The target is a bacterial BolA family transcriptional regulator: MSDIPRSERPAMIRERLHQALSIESLEVEDDSHRHAGHAGARAGGGHYNLRIVSDDFAGQRRLQRHRQVYDAMGDAMRNDCIHALSIEALTPAEAQSQPPEQSE

The starting design is a helical minibinder of 83 residues: MSEREIEVYLDAEDLLEMGEEIKRAKREDPERFRRLMYQFKALMEVFGPPLEEAARNAKDRRLRREARRKIRIIKRIERIIAQ

Predicted starting complex, target first:
Amino acid sequence: MSDIPRSERPAMIRERLHQALSIESLEVEDDSHRHAGHAGARAGGGHYNLRIVSDDFAGQRRLQRHRQVYDAMGDAMRNDCIHALSIEALTPAEAQSQPPEQSE
Amino acid sequence: MSEREIEVYLDAEDLLEMGEEIKRAKREDPERFRRLMYQFKALMEVFGPPLEEAARNAKDRRLRREARRKIRIIKRIERIIAQ
Repeated sequence: MSDIPRSERPAMIRERLHQALSIESLEVEDDSHRHAGHAGARAGGGHYNLRIVSDDFAGQRRLQRHRQVYDAMGDAMRNDCIHALSIEALTPAEAQSQPPEQSE
Repeated sequence: MSEREIEVYLDAEDLLEMGEEIKRAKREDPERFRRLMYQFKALMEVFGPPLEEAARNAKDRRLRREARRKIRIIKRIERIIAQ
């Protein structure tokens, strides 16, 4: 359970988010290398950047959206698994007015 | 993170509600308490530093006051977790 290999954690994150939310768009980036000196990184946990587009966020304030994502991760929110998440949680309407920074 | 983004992401009422959940879970549900504690810690790593910056340096006095209020709530939650 607590021994999900680092290379498999992005796939686990995607799976849990799709199980919990009706997702139109999902980007998952492992950003752990930029945070290697962090206390969570010493325990083996990763830092992940998420961009999630879902109608399920309609009517929710940003903190509530973050908690919904954390709830989806469940017991994976640990210093030795998912130490930190940087979350961009948008409705489809919000995503249309804020497209992702495209590779240009 | 701008001062207004902090207000959007860290509503004080949501923080108060999370604090009550943590306090209840600490008494009644050790597994839920552990999960909420890690969720809270994760949130503070993202929002803590910009909130402290806003409390010290925001040009608008209302925003500084609101940031300080949120910091007081956060510190109360940290005490609940530690005790």

The target's site combines helix residues (Arg62, Leu63, Gln64, His66, Arg67, Tyr70, Asp71), strand residues (Ala84, Leu85, Ser86) and loop residues (His38, Arg61, Asp75, Met77, Arg78, Asn79, Ile82, His83). The starting design cannot be reliably placed on the target. All structures and outcomes here are computed rather than measured, so real binding may differ. Every mutation is in the binder, and each variant is made from, and compared with, the best design so far.

## Variant 1

What does Leu43Val do in helix 3?

Prediction: Computed binding goes down. Valine is shorter than leucine and less suited to a helix, but neither design has a reliable placement, so no contact explains the drop.

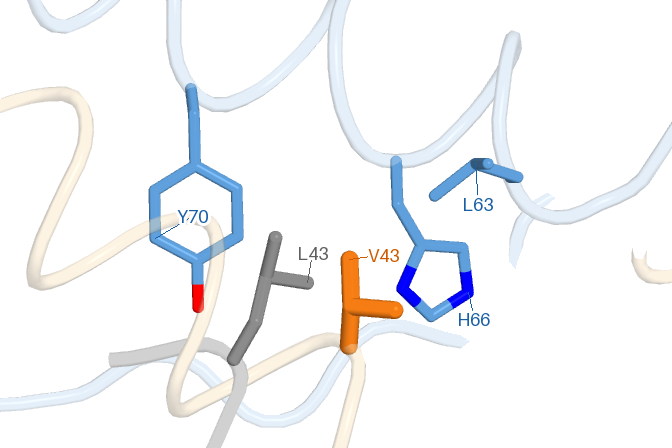
Leu43Val, with the old side chain gray, the new one orange, and target Leu63, His66 and Tyr70 blue. Dashes in these pictures mark polar contacts in a single prediction; only those that persist from model to model count as bonds in the text.

## Variant 2

How does Glu21Leu/Leu36Tyr/Ala42Gln fare?

Prediction: Predicted affinity is lower. Helix 2 loses a charge and helix 3 gains bulk, but how the binder meets the target remains uncertain.

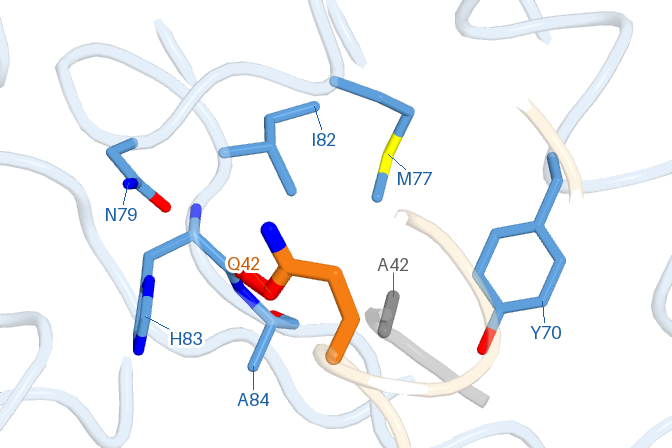
Ala42Gln with target Tyr70, Met77, Asn79, Ile82, His83 and Ala84.

## Variant 3

What follows from Asp14His/Gln39Asn?

Prediction: The pair is predicted to diminish binding. It removes an acid from helix 2 and shortens an amide in helix 3, with no dependable contacts to interpret.

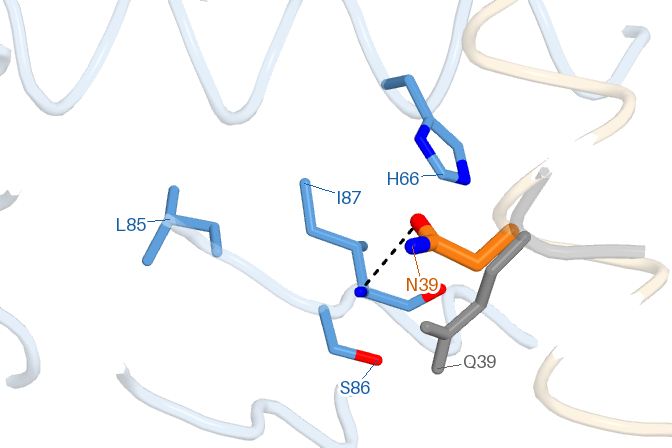
Gln39Asn, the old binder overlaid on the new pose, with target His66, Leu85, Ser86 and Ile87.

## Variant 4

What is the effect of Leu10Met/Lys41Gln?

Prediction: Computed binding is about unchanged. A more flexible loop side chain and a neutral replacement for lysine in helix 3 leave the placement unresolved, and neither is kept.

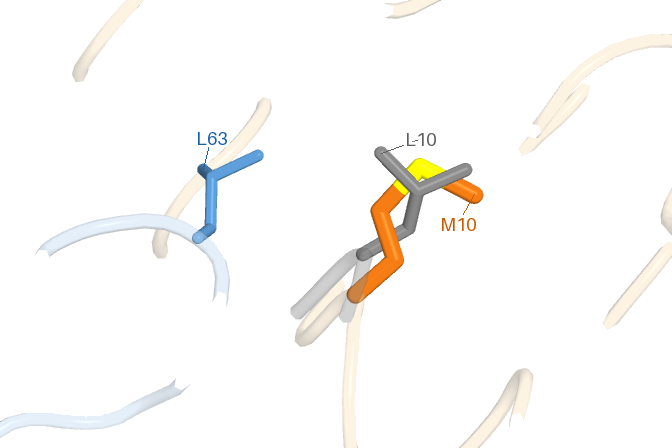
Leu10Met with target Leu63.

## Variant 5

What does Asp14Glu/Arg27Glu do in helix 2?

Prediction: Predicted affinity stays roughly level. Lengthening one acid and reversing a positive charge brings no defined interface, and the starting design stays.

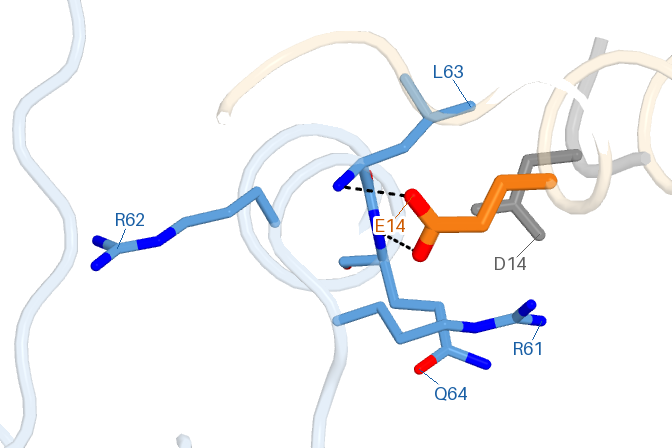
Asp14Glu with target Arg61, Arg62, Leu63 and Gln64.

## Variant 6

How does Tyr9Asn/Asp14Thr/Glu21Asp compare?

Prediction: Computed binding falls. Helix 1 loses an aromatic ring, while helix 2 has one acid removed and another shortened. The placement is too uncertain to suggest a cause.

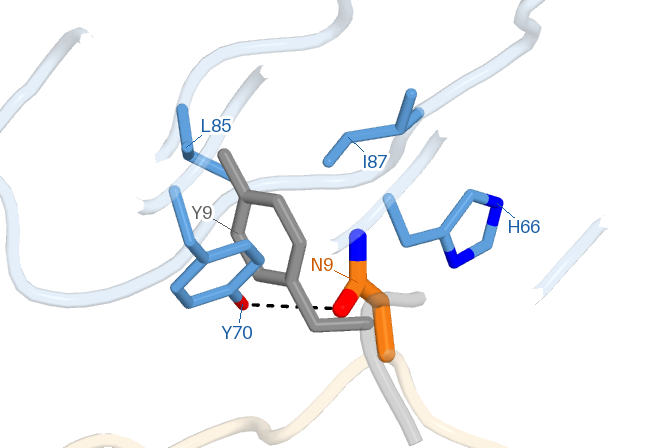
Tyr9Asn, the old binder overlaid on the new pose, with target His66, Tyr70, Leu85 and Ile87.

## Variant 7

What happens with Glu21Trp/Glu45Ile?

Prediction: Predicted affinity is lower. Hydrophobic side chains replace acids in helices 2 and 3, and the binder still has no clear position on the target.

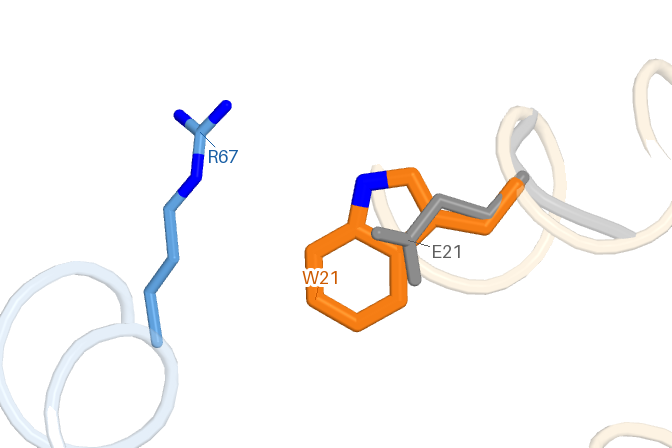
Glu21Trp, the old binder overlaid on the new pose, with target Arg67.

## Variant 8

What comes of Val8Met/Asp11Asn/Asp14Ser?

Prediction: Computed binding goes down. Helix 1 gets a longer side chain, and the following loop and helix 2 each lose an acid. No trustworthy contacts show which change matters.

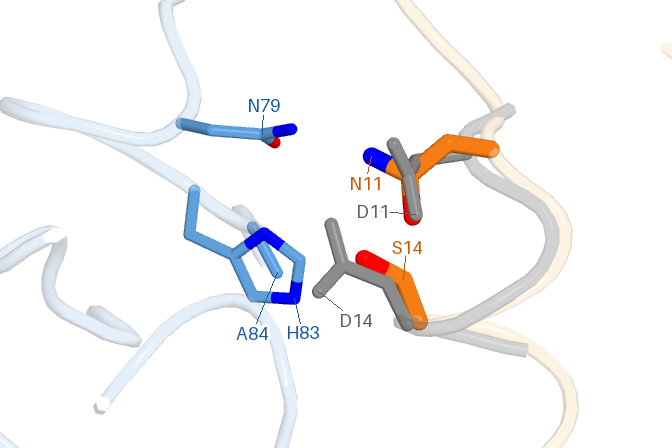
Asp11Asn/Asp14Ser, the old binder overlaid on the new pose, with target Asn79, His83 and Ala84.

## Variant 9

How does the design respond to Asp11Asn/Asp14Leu/Glu21Lys?

Prediction: These mutations are predicted to diminish binding. Making the loop and helix 2 more positive may suit an arginine-rich site poorly, though without a reliable placement this is conjecture. The starting design remains the best so far.

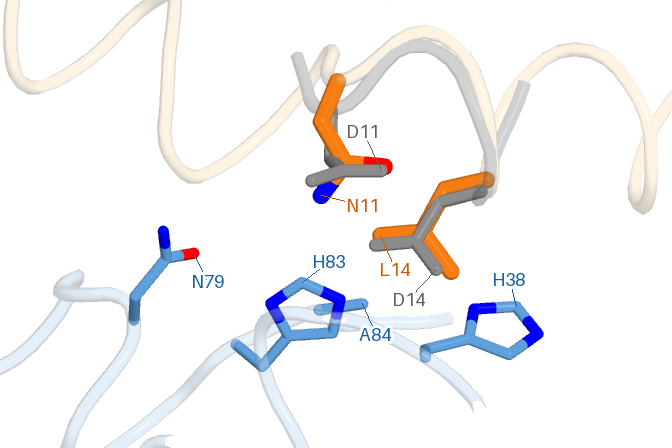
Asp11Asn/Asp14Leu, the old binder overlaid on the new pose, with target His38, Asn79, His83 and Ala84.

## Variant 10

What does Tyr9Glu/Lys41Arg do?

Prediction: Predicted affinity is higher, and both mutations are carried forward. The binder now takes a defined position. In helix 1, Glu9 grazes target Arg62, whose opposite charge may attract it. In helix 3, Arg41 makes no consistent contact. So little contact hardly explains the gain, and neither mutation can be credited alone.

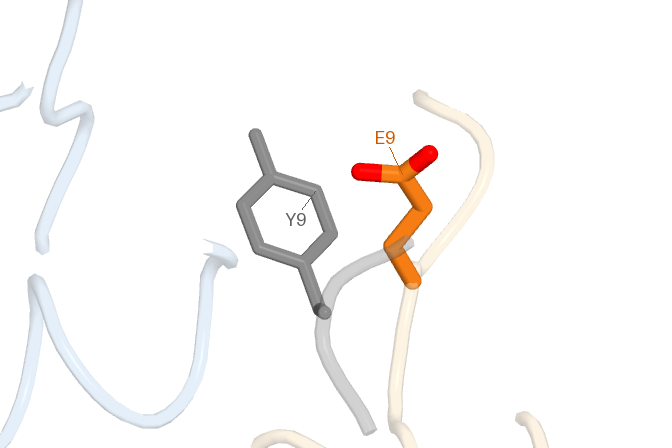
Tyr9Glu, the old binder overlaid on the new pose, with no target residue near enough to draw.

## Variant 11

What is the effect of Arg61Pro in the binder's helix 4?

Prediction: Computed binding holds about steady, and the mutation is not kept. Proline can disrupt a helix, but neither side chain engages the target here.

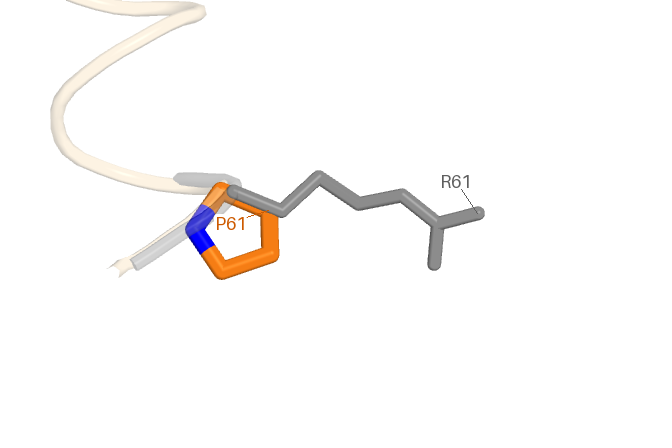
Binder Arg61Pro, the old binder overlaid on the new pose, with no target residue nearby.

## Variant 12

How does Val8Ile fare in helix 1?

Prediction: Predicted affinity is lower. Neither valine nor the slightly larger isoleucine consistently touches the target, so contacts do not account for the loss.

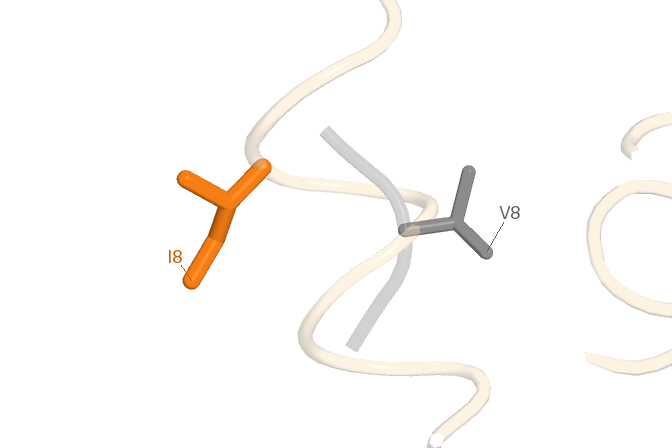
Val8Ile, the old binder overlaid on the new pose, with no target residue in drawing range.

## Variant 13

What follows from Met18Phe/Tyr38Asn/Arg62Glu?

Prediction: Computed binding goes up sharply, making this the best design so far. In helix 2, Met18 lay against target Arg67, whereas the Phe18 ring meets both Arg67 and Leu63. In helix 3, Tyr38 only brushed target Met77, whereas the smaller Asn38 nestles against it and hydrogen-bonds to its backbone. Binder position 62, in helix 4, has no lasting contact before or after.

The binder also shifts, and its Arg41 now rests on target Asn79 and hydrogen-bonds to the backbone of Met77 and Ile82. Less bulk at position 38 may let helix 3 settle against this target loop, but the mutations' effects cannot be separated.

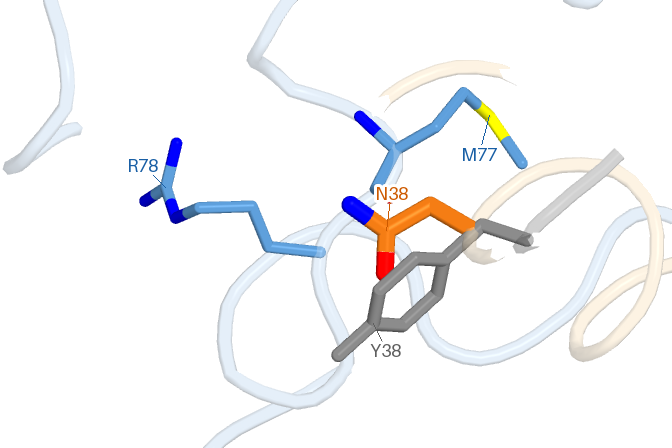
Tyr38Asn with target Met77 and Arg78.

## Variant 14

What happens with Glu3Asn/Leu36Glu?

Prediction: Predicted affinity is much lower. Position 3, in helix 1, stays out of the interface. In helix 3, Leu36 lightly touched target Arg67, while Glu36 forms a salt bridge with it and the binder moves. The leucine may have supported the binder's fold or seating, though either mutation could be responsible. A new salt bridge does not guarantee a better design.

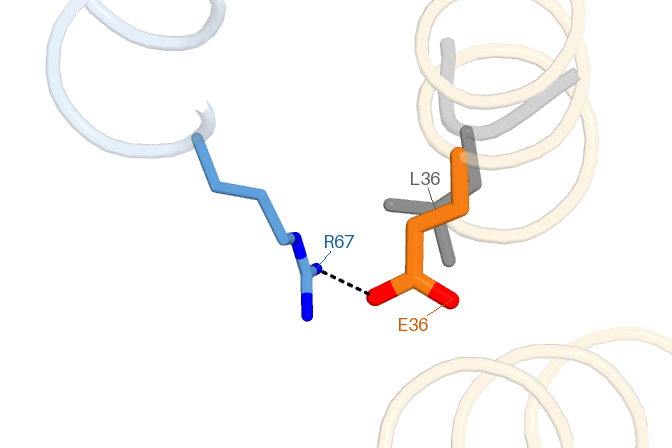
Leu36Glu with target Arg67.

## Variant 15

What does Glu45Leu do in helix 3?

Prediction: It is predicted to diminish binding. Leucine still lies against target His83 but cannot make glutamate's hydrogen bond to it. Binder Arg41 also loses its bond to the backbone of target Ile82, suggesting that these polar contacts support each other.

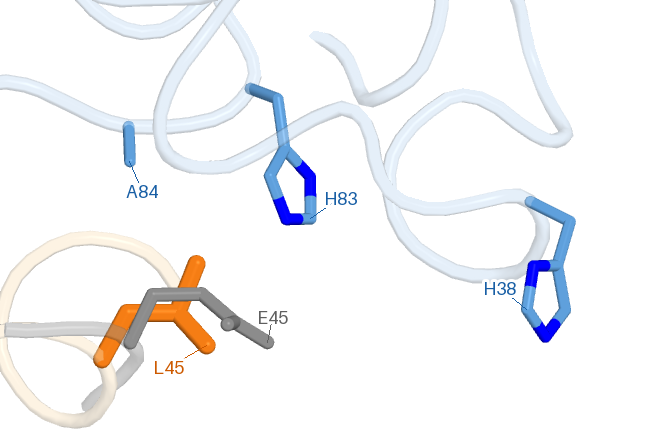
Glu45Leu with target His38, His83 and Ala84.

## Variant 16

How does Arg41Lys compare?

Prediction: Computed binding drops steeply. From helix 3, Arg41 hydrogen-bonded to the backbone of target Met77, Ile82 and His83 and leaned on Asn79. Lysine holds none of these contacts, and the binder shifts. Both side chains are positive, so the loop probably needs arginine's broad guanidinium group, which can donate hydrogen bonds to several backbone carbonyls at once.

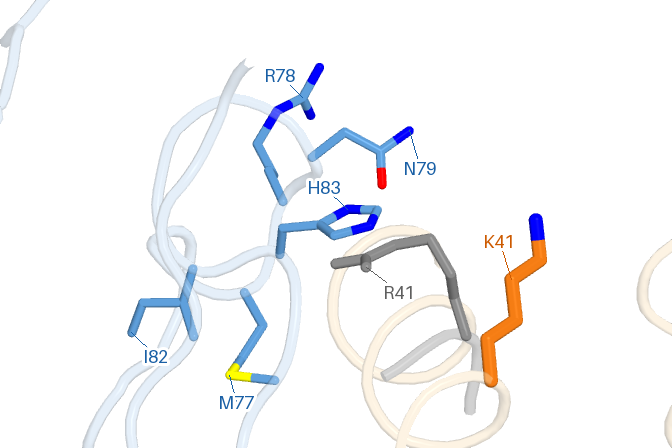
Arg41Lys with target Met77, Arg78, Asn79, Ile82 and His83.

## Variant 17

What comes of Gln39Arg in helix 3?

Prediction: Predicted affinity is far lower. Gln39 hydrogen-bonded to target Arg67 and Asp71 and sat against Tyr70. With arginine, the binder can no longer be reliably placed. A neutral amide can partner both a positive and a negative residue, whereas arginine may crowd the spot and repel target Arg67.

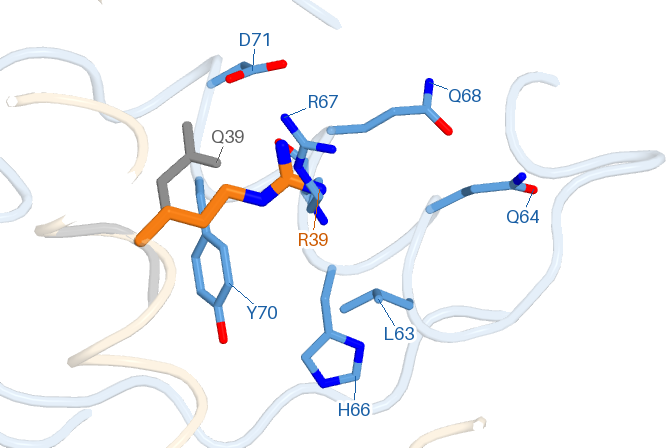
Gln39Arg, the variant overlaid on the earlier design's pose, with target Leu63, Gln64, His66, Arg67, Gln68, Tyr70 and Asp71.

## Variant 18

What is the effect of Val8Tyr/Ala42Leu/Glu45His?

Prediction: Computed binding goes down greatly. In helix 1, Tyr8 loses valine's light contact with target Arg62 and His66. In helix 3, Leu42 keeps alanine's contact with target Tyr70 and adds Met77 and Ala84, while His45 only skims target His83, losing glutamate's hydrogen bond. Binder Asp11 newly meets target Arg61. The lost bond, as in Glu45Leu, or crowding at position 42 may outweigh the added contacts, but no single cause is isolated.

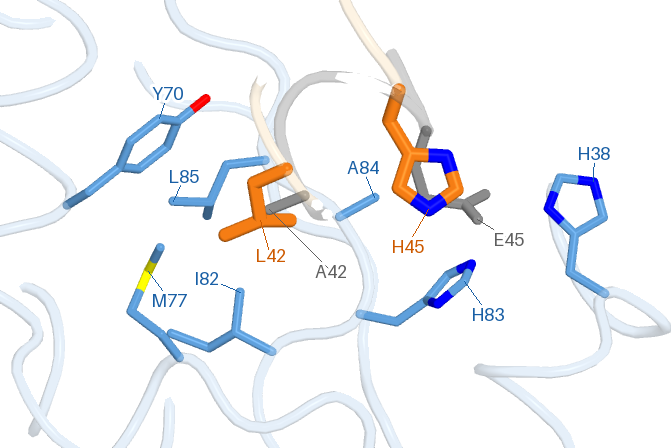
Ala42Leu/Glu45His with target His38, Tyr70, Met77, Ile82, His83, Ala84 and Leu85.

## Variant 19

How does Glu53Arg fare in helix 3?

Prediction: It is predicted to boost binding and is kept. Neither side chain has a stable target contact, although binder Leu15 now meets target Leu63. The charge reversal may act indirectly, but the contacts do not show how.

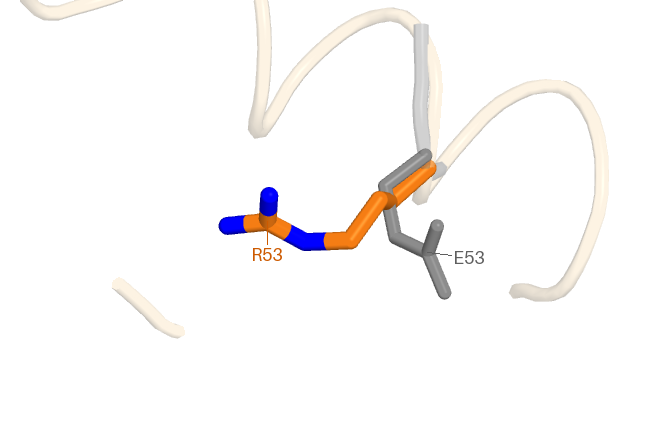
Glu53Arg, with no target residue near enough to draw.

## What this target wants

The best design overall is variant 19: MSEREIEVELDAEDLLEFGEEIKRAKREDPERFRRLMNQFRALMEVFGPPLERAARNAKDRELRREARRKIRIIKRIERIIAQ

It carries Tyr9Glu/Met18Phe/Tyr38Asn/Lys41Arg/Glu53Arg/Arg62Glu. Its predicted affinity is far higher than the starting design's, and its interface is modelled with confidence.

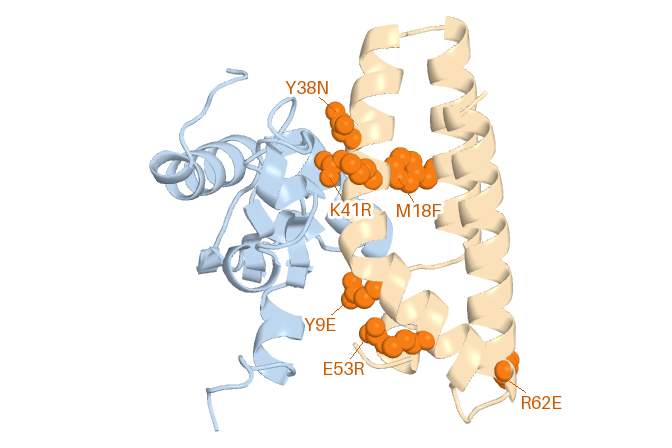
The final complex, with the target pale blue, the binder pale orange and side chains that differ from the start as orange spheres.

The predictions favor specific polar side chains along the binder's helix 3. Single mutations support Arg41, which bonds to the backbone of target Ile82 and His83 in the final design; Gln39, which lies against target Tyr70 and bonds to Asp71; and Glu45, which bonds to target His83. Binder Asn38 suits the backbone of target Met77, though it is never tested alone. Hydrophobic binder residues complete this face, with Leu43 against target Leu63 and Tyr70, and Phe47 against target His66.

In helices 1 and 2, the favored design sets acids beside arginines: binder Asp14 and Glu21 form salt bridges with target Arg61 and Arg67 respectively, and binder Glu9 rests against target Arg62. The binder's nonpolar Val8, Leu15 and Phe18 meet target Arg62, Leu63 and Arg67 in turn. Binder Arg32 remains close to target Arg67, a possible repulsion that goes untested.

The predictions disfavor lysine at binder position 41, arginine at 39 and leucine at 45, and, in earlier designs, valine at 43 and isoleucine at 8. Combinations that remove the acids at 14 or 21, put an acid at 36 or enlarge Ala42 also fare poorly, though the blame cannot be assigned to any one mutation.